The starting design was a nanobody that sat across helices and a strand of a flavodoxin family protein from Clostridium botulinum, making contact mainly through CDR3 and its framework.

Target sequence: MDGRNLLIKKIVALTGGPRKSGNSNCMAYSFVAVAQNNGFDVTRFDTAFMHIRVCHACNQCFSKEKACIFDDNFNKIVQNLLDADLIVIVFPVYWYIFPEQLKAAIDKMYSFFVAGKDFSGKQCVLIACREEKTTDTFTGVKFAYEKIIELMNCQSIVKF

Starting design: QVQLQESGGGLVQPGGSLRLSCAASGSISGIIIMGWYRQDPGKGRELVALILSNGNTDYAGSVKGRFTISRDNAKNTVYLEMSSLKPEDTAVYYCNALKNIDPYIMAFFWGQGTQVTVSS

This is the structural model for those sequences.
């Protein structure tokens, strides 16, 4: 393990697969089990089943001590994301981008930017599964992910 | 692009043994984990065994002591030695590989699966 991984204790896994038995979710469940067996504190949120509402762009993030004033299940993820050393995002690529339900959770992470929450020092990894047989499946989601982590000052783990 | 080809499945009596093989080909540079999963009809795939590039292994509790995962680096092949097989081990077994495909993305690749049937 290189020096970047020496301080990782808490891992948050966000899954985007719409079926509990789908290939990307099965991968995420295995990753969580292995990490927990190796002493990491891992919490998994299956966003497809959490009923996270779309962002309304109201800019009232954290105005009532909750990340979103519409108090949906995103607010249950917030403290775990703030405490995480590593954020793992695992999903099947749908229409070249994140699945809709996972994207709703990602959209509400904008609340951390609005509230000035510092994500520097956190690491992120994107684990994508190909569900379509196209030549350029990952290009769009990669670019979007790069811009998101850039805005949040997260580091991407490239040597796992 | 990684291709995974499983072999070695079949019908076996309870208490019997089988050896599954998974040969990796194509763009195999950057594979960091290989493993075996299994799937009952109508259920999700469950982890059976993993082997990391450093040689470390991990097993599902239900197979510890009966199954052994190993790797032949020269052949880019991972094996699952199954012994003391039980009817509960009946499933389609899938080989899996986790690979870095660029600085920002890891991807999982699956084989086609091989059927193991333990007749009671």
């Amino acid at each position: 393990m290189d020096g970047r991984n020496l301080l990782i204790k808490k891992i948050v896994a966000l899954t985007g697969g719409p079926r509990k038995s789908g290939n990307s979710n099965c991968m995420a469940y295995s990753f969580v089990a292995v990490a927990q067996n190796n002493g990491f504190d891992v919490t998994r949120f299956d966003t497809a089943f959490m009923h996270i509402r779309v962002c309304h762009a109201c800019n009232q993030c954290f105005s009532k001590e909750k990340a979103c004033i519409f108090d949906d299940n995103f607010n249950k993820i917030v403290q775990n994301l703030l405490d995480a050393d590593l954020i793992v995002i695992v999903f099947p690529v749908y229409w070249y981008i994140f699945p809709e339900q996972l994207k709703a959770a990602i959209d509400k992470m904008y609340s951390f930017f609005v509230a000035g929450k510092d994500f520097s020092g956190k690491q992120c990894v994107l684990i994508a599964c190909r569900e379509e047989k196209t030549t350029d499946t990952f290009t769009g989601v990669k670019f979007a992910y790069e811009k998101i982590i850039e805005l949040m000052n997260c580091q991407s783990i490239v040597k796992f | 692009q990684v291709q995974l080809q499983e072999s070695g499945g079949g019908l076996v009596q309870p208490g019997g043994s089988l050896r599954l093989s998974c040969a990796a080909s194509g763009s195999i540079s950057g594979i960091i984990i290989m493993g075996w999963y299994r799937q009952d009809p109508g259920k999700g795939r469950e982890l059976v065994a993993l082997i990391l590039s450093n040689g470390n292994t991990d097993y599902a509790g239900s197979v510890k002591g009966r199954f052994t995962i190993s790797r032949d680096n020269a052949k880019n092949t991972v094996y699952l030695e199954m012994s003391s097989l039980k009817p509960e081990d009946t499933a389609v077994y899938y080989c899996n590989a986790l690979k870095n495909i660029d600085p920002y993305i890891m991807a999982f690749f699956w084989g086609q699966g091989t059927q193991v049937t333990v007749s009671s």

Numbering is sequential along each chain, not by antibody convention. In CDR3, M106 formed backbone hydrogen bonds with target L126 and A128, Y104 lay along the target helix from K142 to I149, and D102 made a salt bridge with target K142. Framework Y37, R45, L47 and W110 covered a second target helix, from N23 to S30. All structures and binding effects were computed rather than measured. Each mutant was made from and compared with the working design, the best so far.

The mutant L50I/D58E/I101L/M106V ranked worse than the starting design. L50 had rested on target V34, I101 on target F138, and M106 on target V125, I127 and F160. These positions stayed hydrophobic, so shape may have mattered, but the mutant could not be placed reliably.

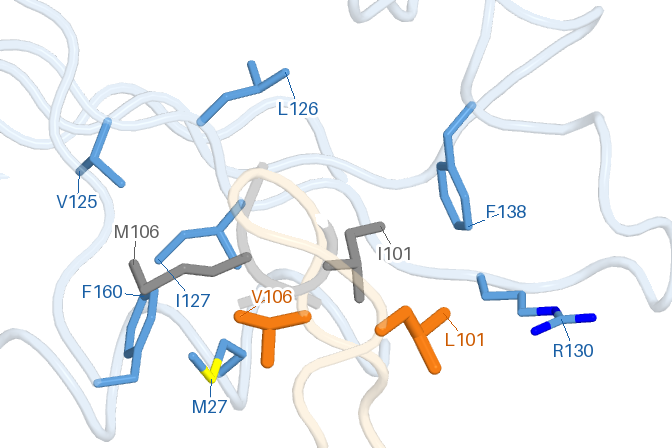
M106V and I101L (old side chains gray, new orange) near target V125, I127, F138 and F160 (blue). Each close-up shows one of several predicted models, with close polar atoms joined by dashes; the description keeps to bonds found in a majority of the models.

D58N/N100I/I101V was disfavored by the calculation. D58 and N100 had only grazed the target, while valine shortened the side chain that met target F138. With the new binding geometry uncertain, the contacts did not explain the result.

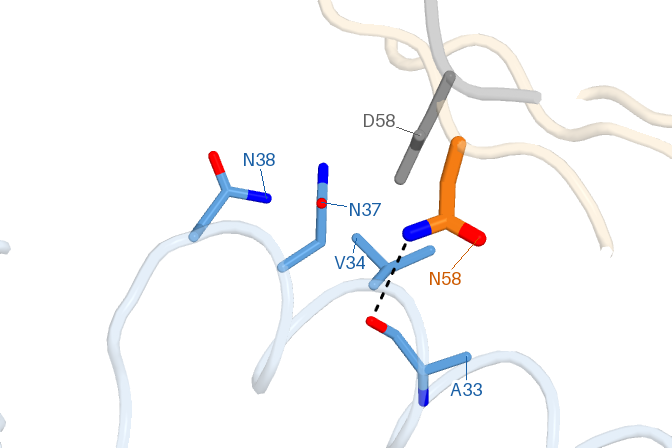
D58N beside target A33, V34, N37 and N38.

Pairing M106W with F108K gave a predicted loss. F108 had lain against target M27, I127 and C129. A charge there and a bulky indole at binder position 106 could each have suited this nonpolar surface poorly, although no dependable complex emerged.

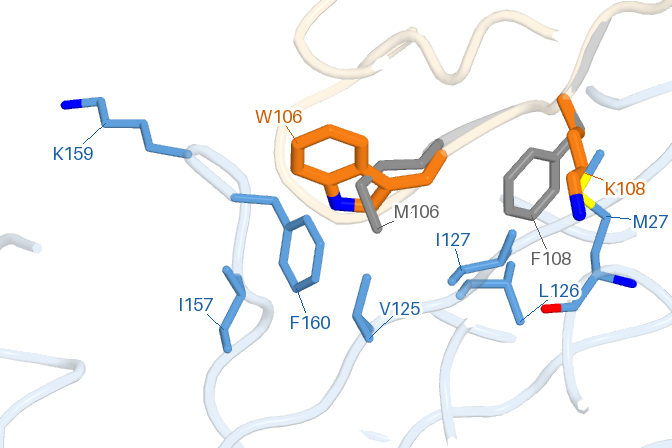
M106W and F108K, overlaid on the earlier design's pose, near target M27, I127 and F160.

D58E/N96D/L98I/Y104F was inferior by the score. It introduced a charge where N96 had met target M27 and removed the hydroxyl from Y104. Either might have been costly, but the new contacts could not be assigned.

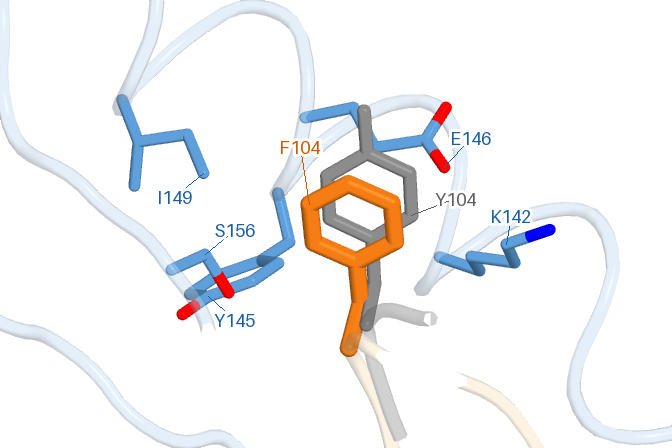
Y104F with target K142, Y145, E146, I149 and S156.

With L50A, I101V and A107G, the nanobody was expected to be a weaker binder. All three substitutions removed carbon, plausibly reducing coverage of target V34 and F138, though the mutant's orientation remained unresolved.

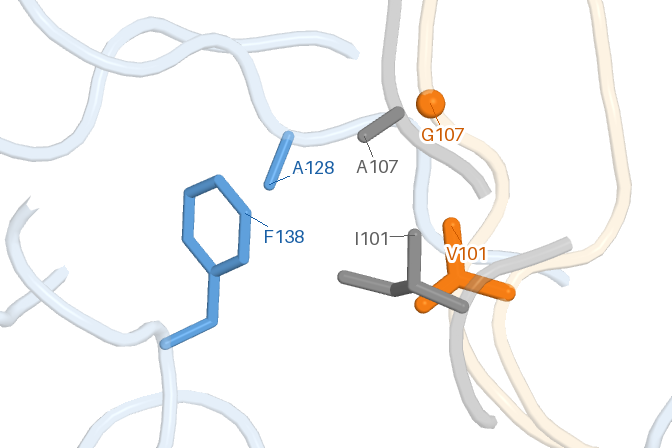
A107G and I101V near target A128 and F138.

The calculation disfavored L98Y/Y104Q/M106F/F108I. This combination removed the aromatic ring lying along target Y145 and I149 and reshaped three side chains near target I127. No trustworthy placement was obtained, and the starting sequence remained the working design.

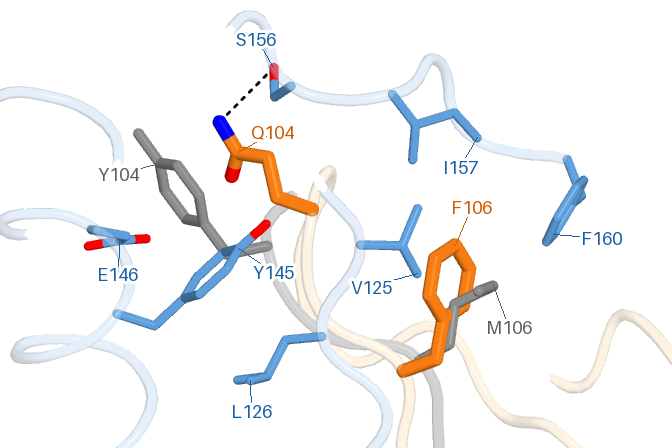
M106F and Y104Q near target V125, Y145, E146 and F160.

I33V/M106I/F108G ranked better and became the working design. V33 gained contact with target V34. I106 kept the backbone bonds to the target strand and the packing against its V125 and I127, while exchanging target F160 for F31. G108 gave up the phenyl ring's contacts but formed a backbone hydrogen bond with target A128, and binder Y37 gained one to the backbone of target C26. Removing the ring may have let CDR3 settle closer, although no substitution was tested alone.

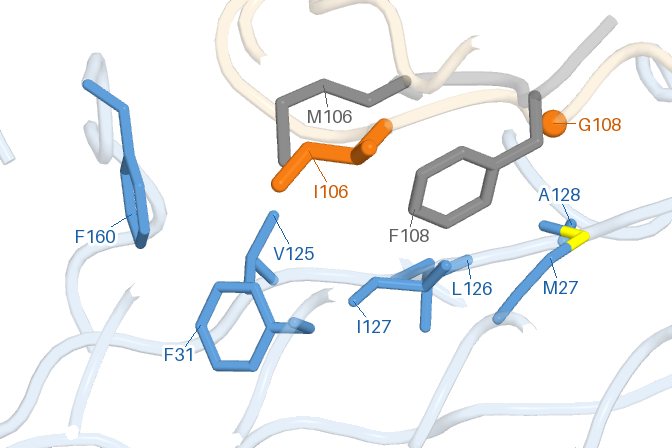
M106I and F108G with target M27, F31, I127 and A128.

L52G/S53R/N54S/N96L produced a large predicted gain, and all four substitutions were carried forward. Binder positions 53 and 54 had lacked steady contacts; now R53 hydrogen-bonded to the backbone of target F160, and S54 to target N38. Binder N56 and T57 added hydrogen bonds to target N38 and N37, respectively. G52 surrendered most of leucine's contact with target V34, but its flexibility perhaps helped CDR2 reach these polar partners. L96, like the asparagine before it, made only glancing contact.

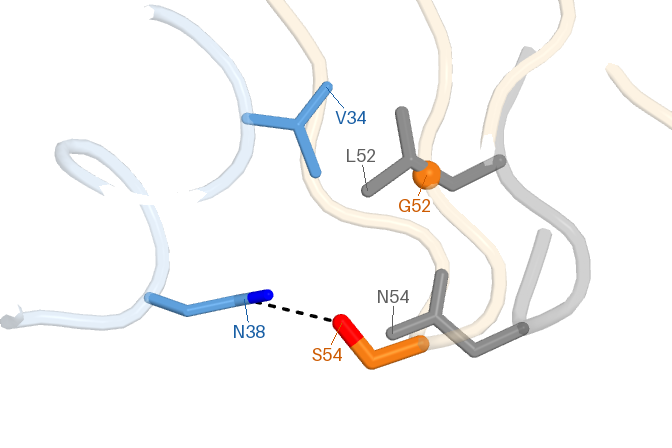
L52G and N54S beside target V34 and N38.

G30S/M34I was superior by the score and became the working design. Neither CDR1 position contacted the target steadily, before or after. New packing appeared elsewhere, between binder V33, N56 and L96 and target S30, N37 and M27, respectively. The effect was therefore probably indirect, perhaps through the seating of the loop.

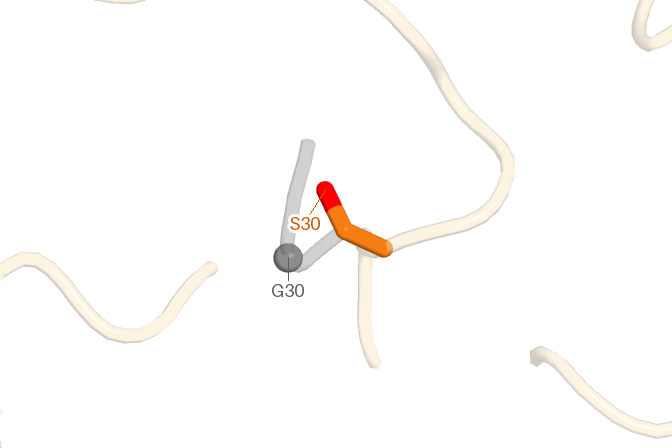
G30S, with no target residue close enough to be drawn.

L50Q/D58W/I105F ranked worse. Q50 hydrogen-bonded to target S30, W58 leaned on target A33, and F105 additionally reached target A128. However, target Y29 lost both the packing from binder L50 and the hydrogen bond from binder D58, while the contacts of I32 with target F31 and R53 with target F160 disappeared. The new interactions apparently did not repay those displaced.

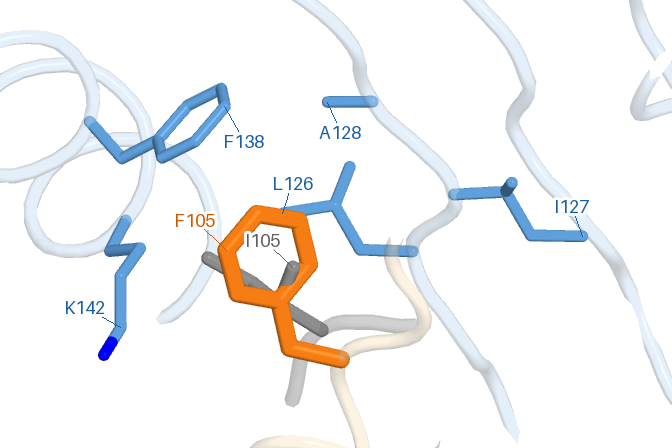
I105F among target L126, A128, F138 and K142.

I32Q/R53S/L96N/I106M was expected to be a much weaker binder. Polar amides replaced the hydrophobic side chains on target F31 and M27, and the arginine that reached target F160 was removed. Three of the substitutions reversed adopted ones, but without a credible modelled complex their roles stayed uncertain.

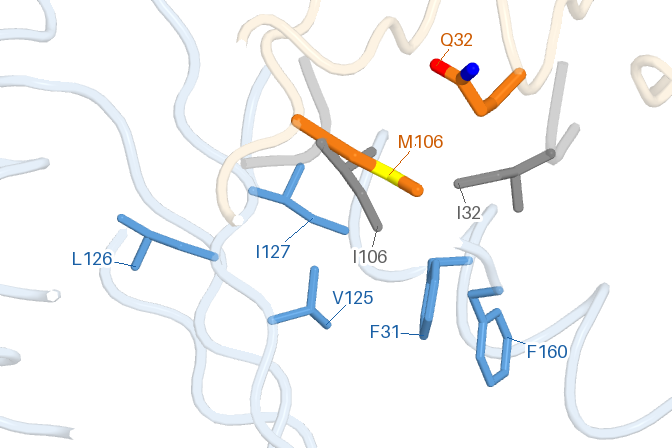
I106M and I32Q near target F31, V125, I127 and F160.

I32V/Y104F/I105L/I106M brought a large predicted loss despite its conservative chemistry. The backbone bonds to the target strand survived, and M106 contacted the same residues as I106. However, F104 lost target K142 and I149, L105 also lost target K142, and the shorter V32 scarcely reached target F31. Strand pairing thus seemed insufficient without close side-chain fit against the neighboring helices.

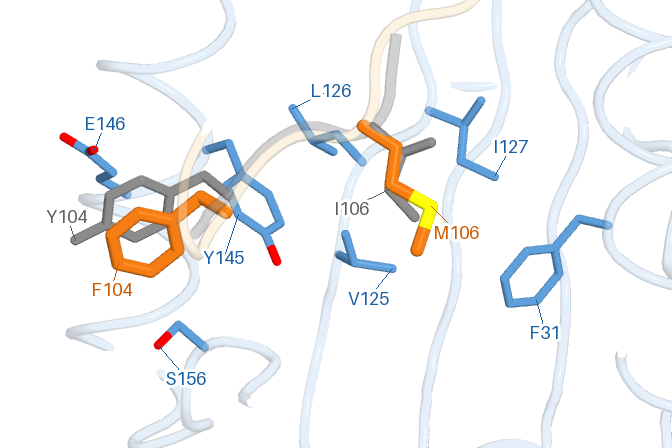
Y104F and I106M with target F31, L126, I127, Y145 and E146.

D58G/Y104M ranked far worse. Glycine could not supply the side-chain hydrogen bond to target Y29. M104 retained target Y145 and E146 but lost target K142, I149 and S156, along with the backbone bond to target L126. A flexible thioether probably filled this site less well than tyrosine, though the two substitutions were not separated.

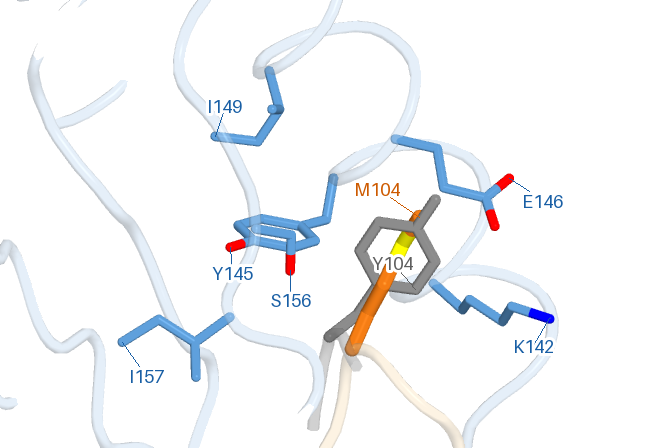
Y104M beside target K142, Y145, E146, I149 and S156.

D58L/D102Q/I105Q was strongly disfavored by the calculation. It removed the carboxylates that had engaged target Y29 and K142 and put an amide where I105 had nestled against target L126 and F138. Each was a plausible liability, but the mutant had no well-defined position on the target.

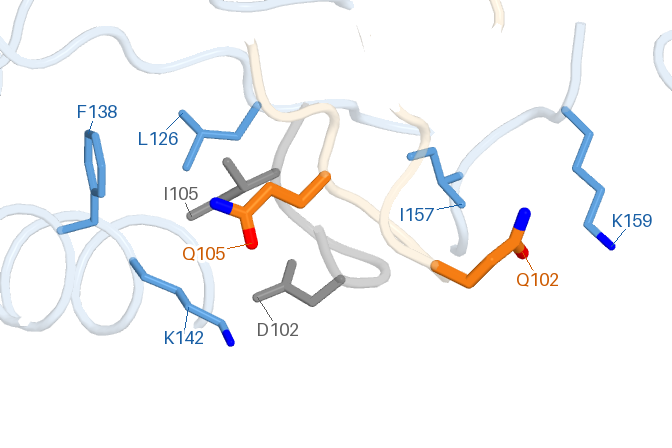
I105Q and D102Q near target L126, F138 and K142.

For T57S/L96I/P103S/I105F, the result was a predicted loss. I96 kept target M27, S103 gained packing on target I157, and F105 again reached target A128. Against this, S57 lost the hydrogen bond to target N37, binder L47 and L50 left target Y29, and binder I32 left target F31. Both mutants containing I105F lost packing on these two target aromatics, suggesting that the larger side chain shifted the nanobody.

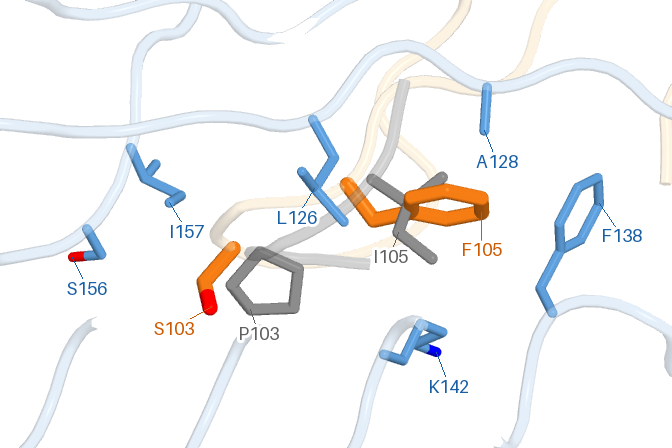
I105F and P103S with target L126, A128, F138 and I157.

R53S/G108F was far inferior by the score. These reversions removed the arginine bonded to target F160 and restored a bulky ring near target M27 and A128. The starting design had accommodated that ring, but the remodelled interface may have lacked room; the predicted arrangement was too uncertain to tell.

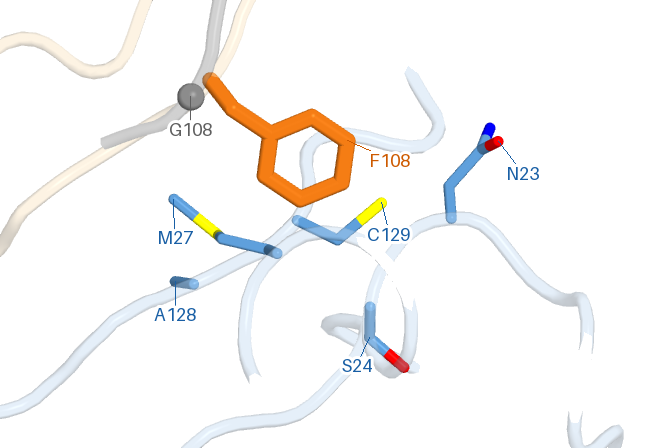
G108F near target N23, M27, A128 and C129.

The best design overall was the one obtained with G30S/M34I, which also carried I33V, L52G, S53R, N54S, N96L, M106I and F108G. It ranked far better than the starting design, and its interface was predicted with confidence.

Final design: QVQLQESGGGLVQPGGSLRLSCAASGSISSIIVIGWYRQDPGKGRELVALIGRSGNTDYAGSVKGRFTISRDNAKNTVYLEMSSLKPEDTAVYYCLALKNIDPYIIAGFWGQGTQVTVSS

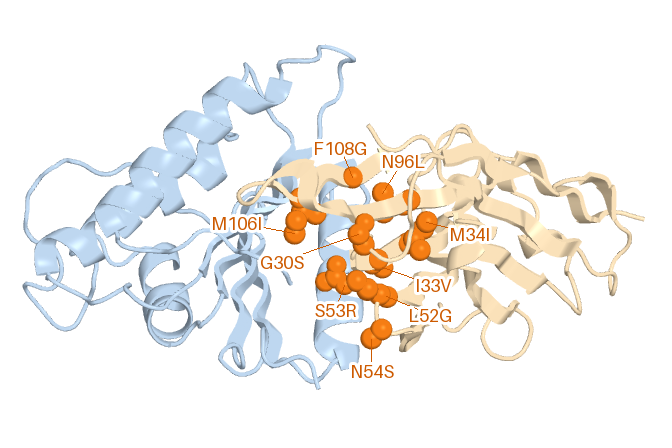
The final complex, with the target pale blue, the binder pale orange and side chains that differ from the start as orange spheres.

Taken together, the predictions favored a CDR3 whose backbone paired with target L126 and A128, flanked by closely fitting side chains. These were tyrosine at binder position 104 along the target helix, isoleucines at 101, 105 and 106 on the nonpolar surface, and aspartate at 102 opposite target K142, with glycine at binder position 108. Around target M27 to V34, they favored aliphatic residues at binder positions 32, 33, 47, 50, 96 and 98, supported by hydrogen bonds from binder Y37 and D58. In CDR2, they favored glycine at 52 followed by polar residues, with R53 reaching target F160 and S54, N56 and T57 engaging target N37 and N38.

The calculation disfavored every mutant that replaced binder D58, Y104 or I105, as well as those that placed an aromatic ring at 106 or a charge at 108. Extra local contacts did not appear to help when packing on target Y29 and F31 was lost. Because substitutions always came in groups, these predicted preferences were better supported for the combinations than for any single residue.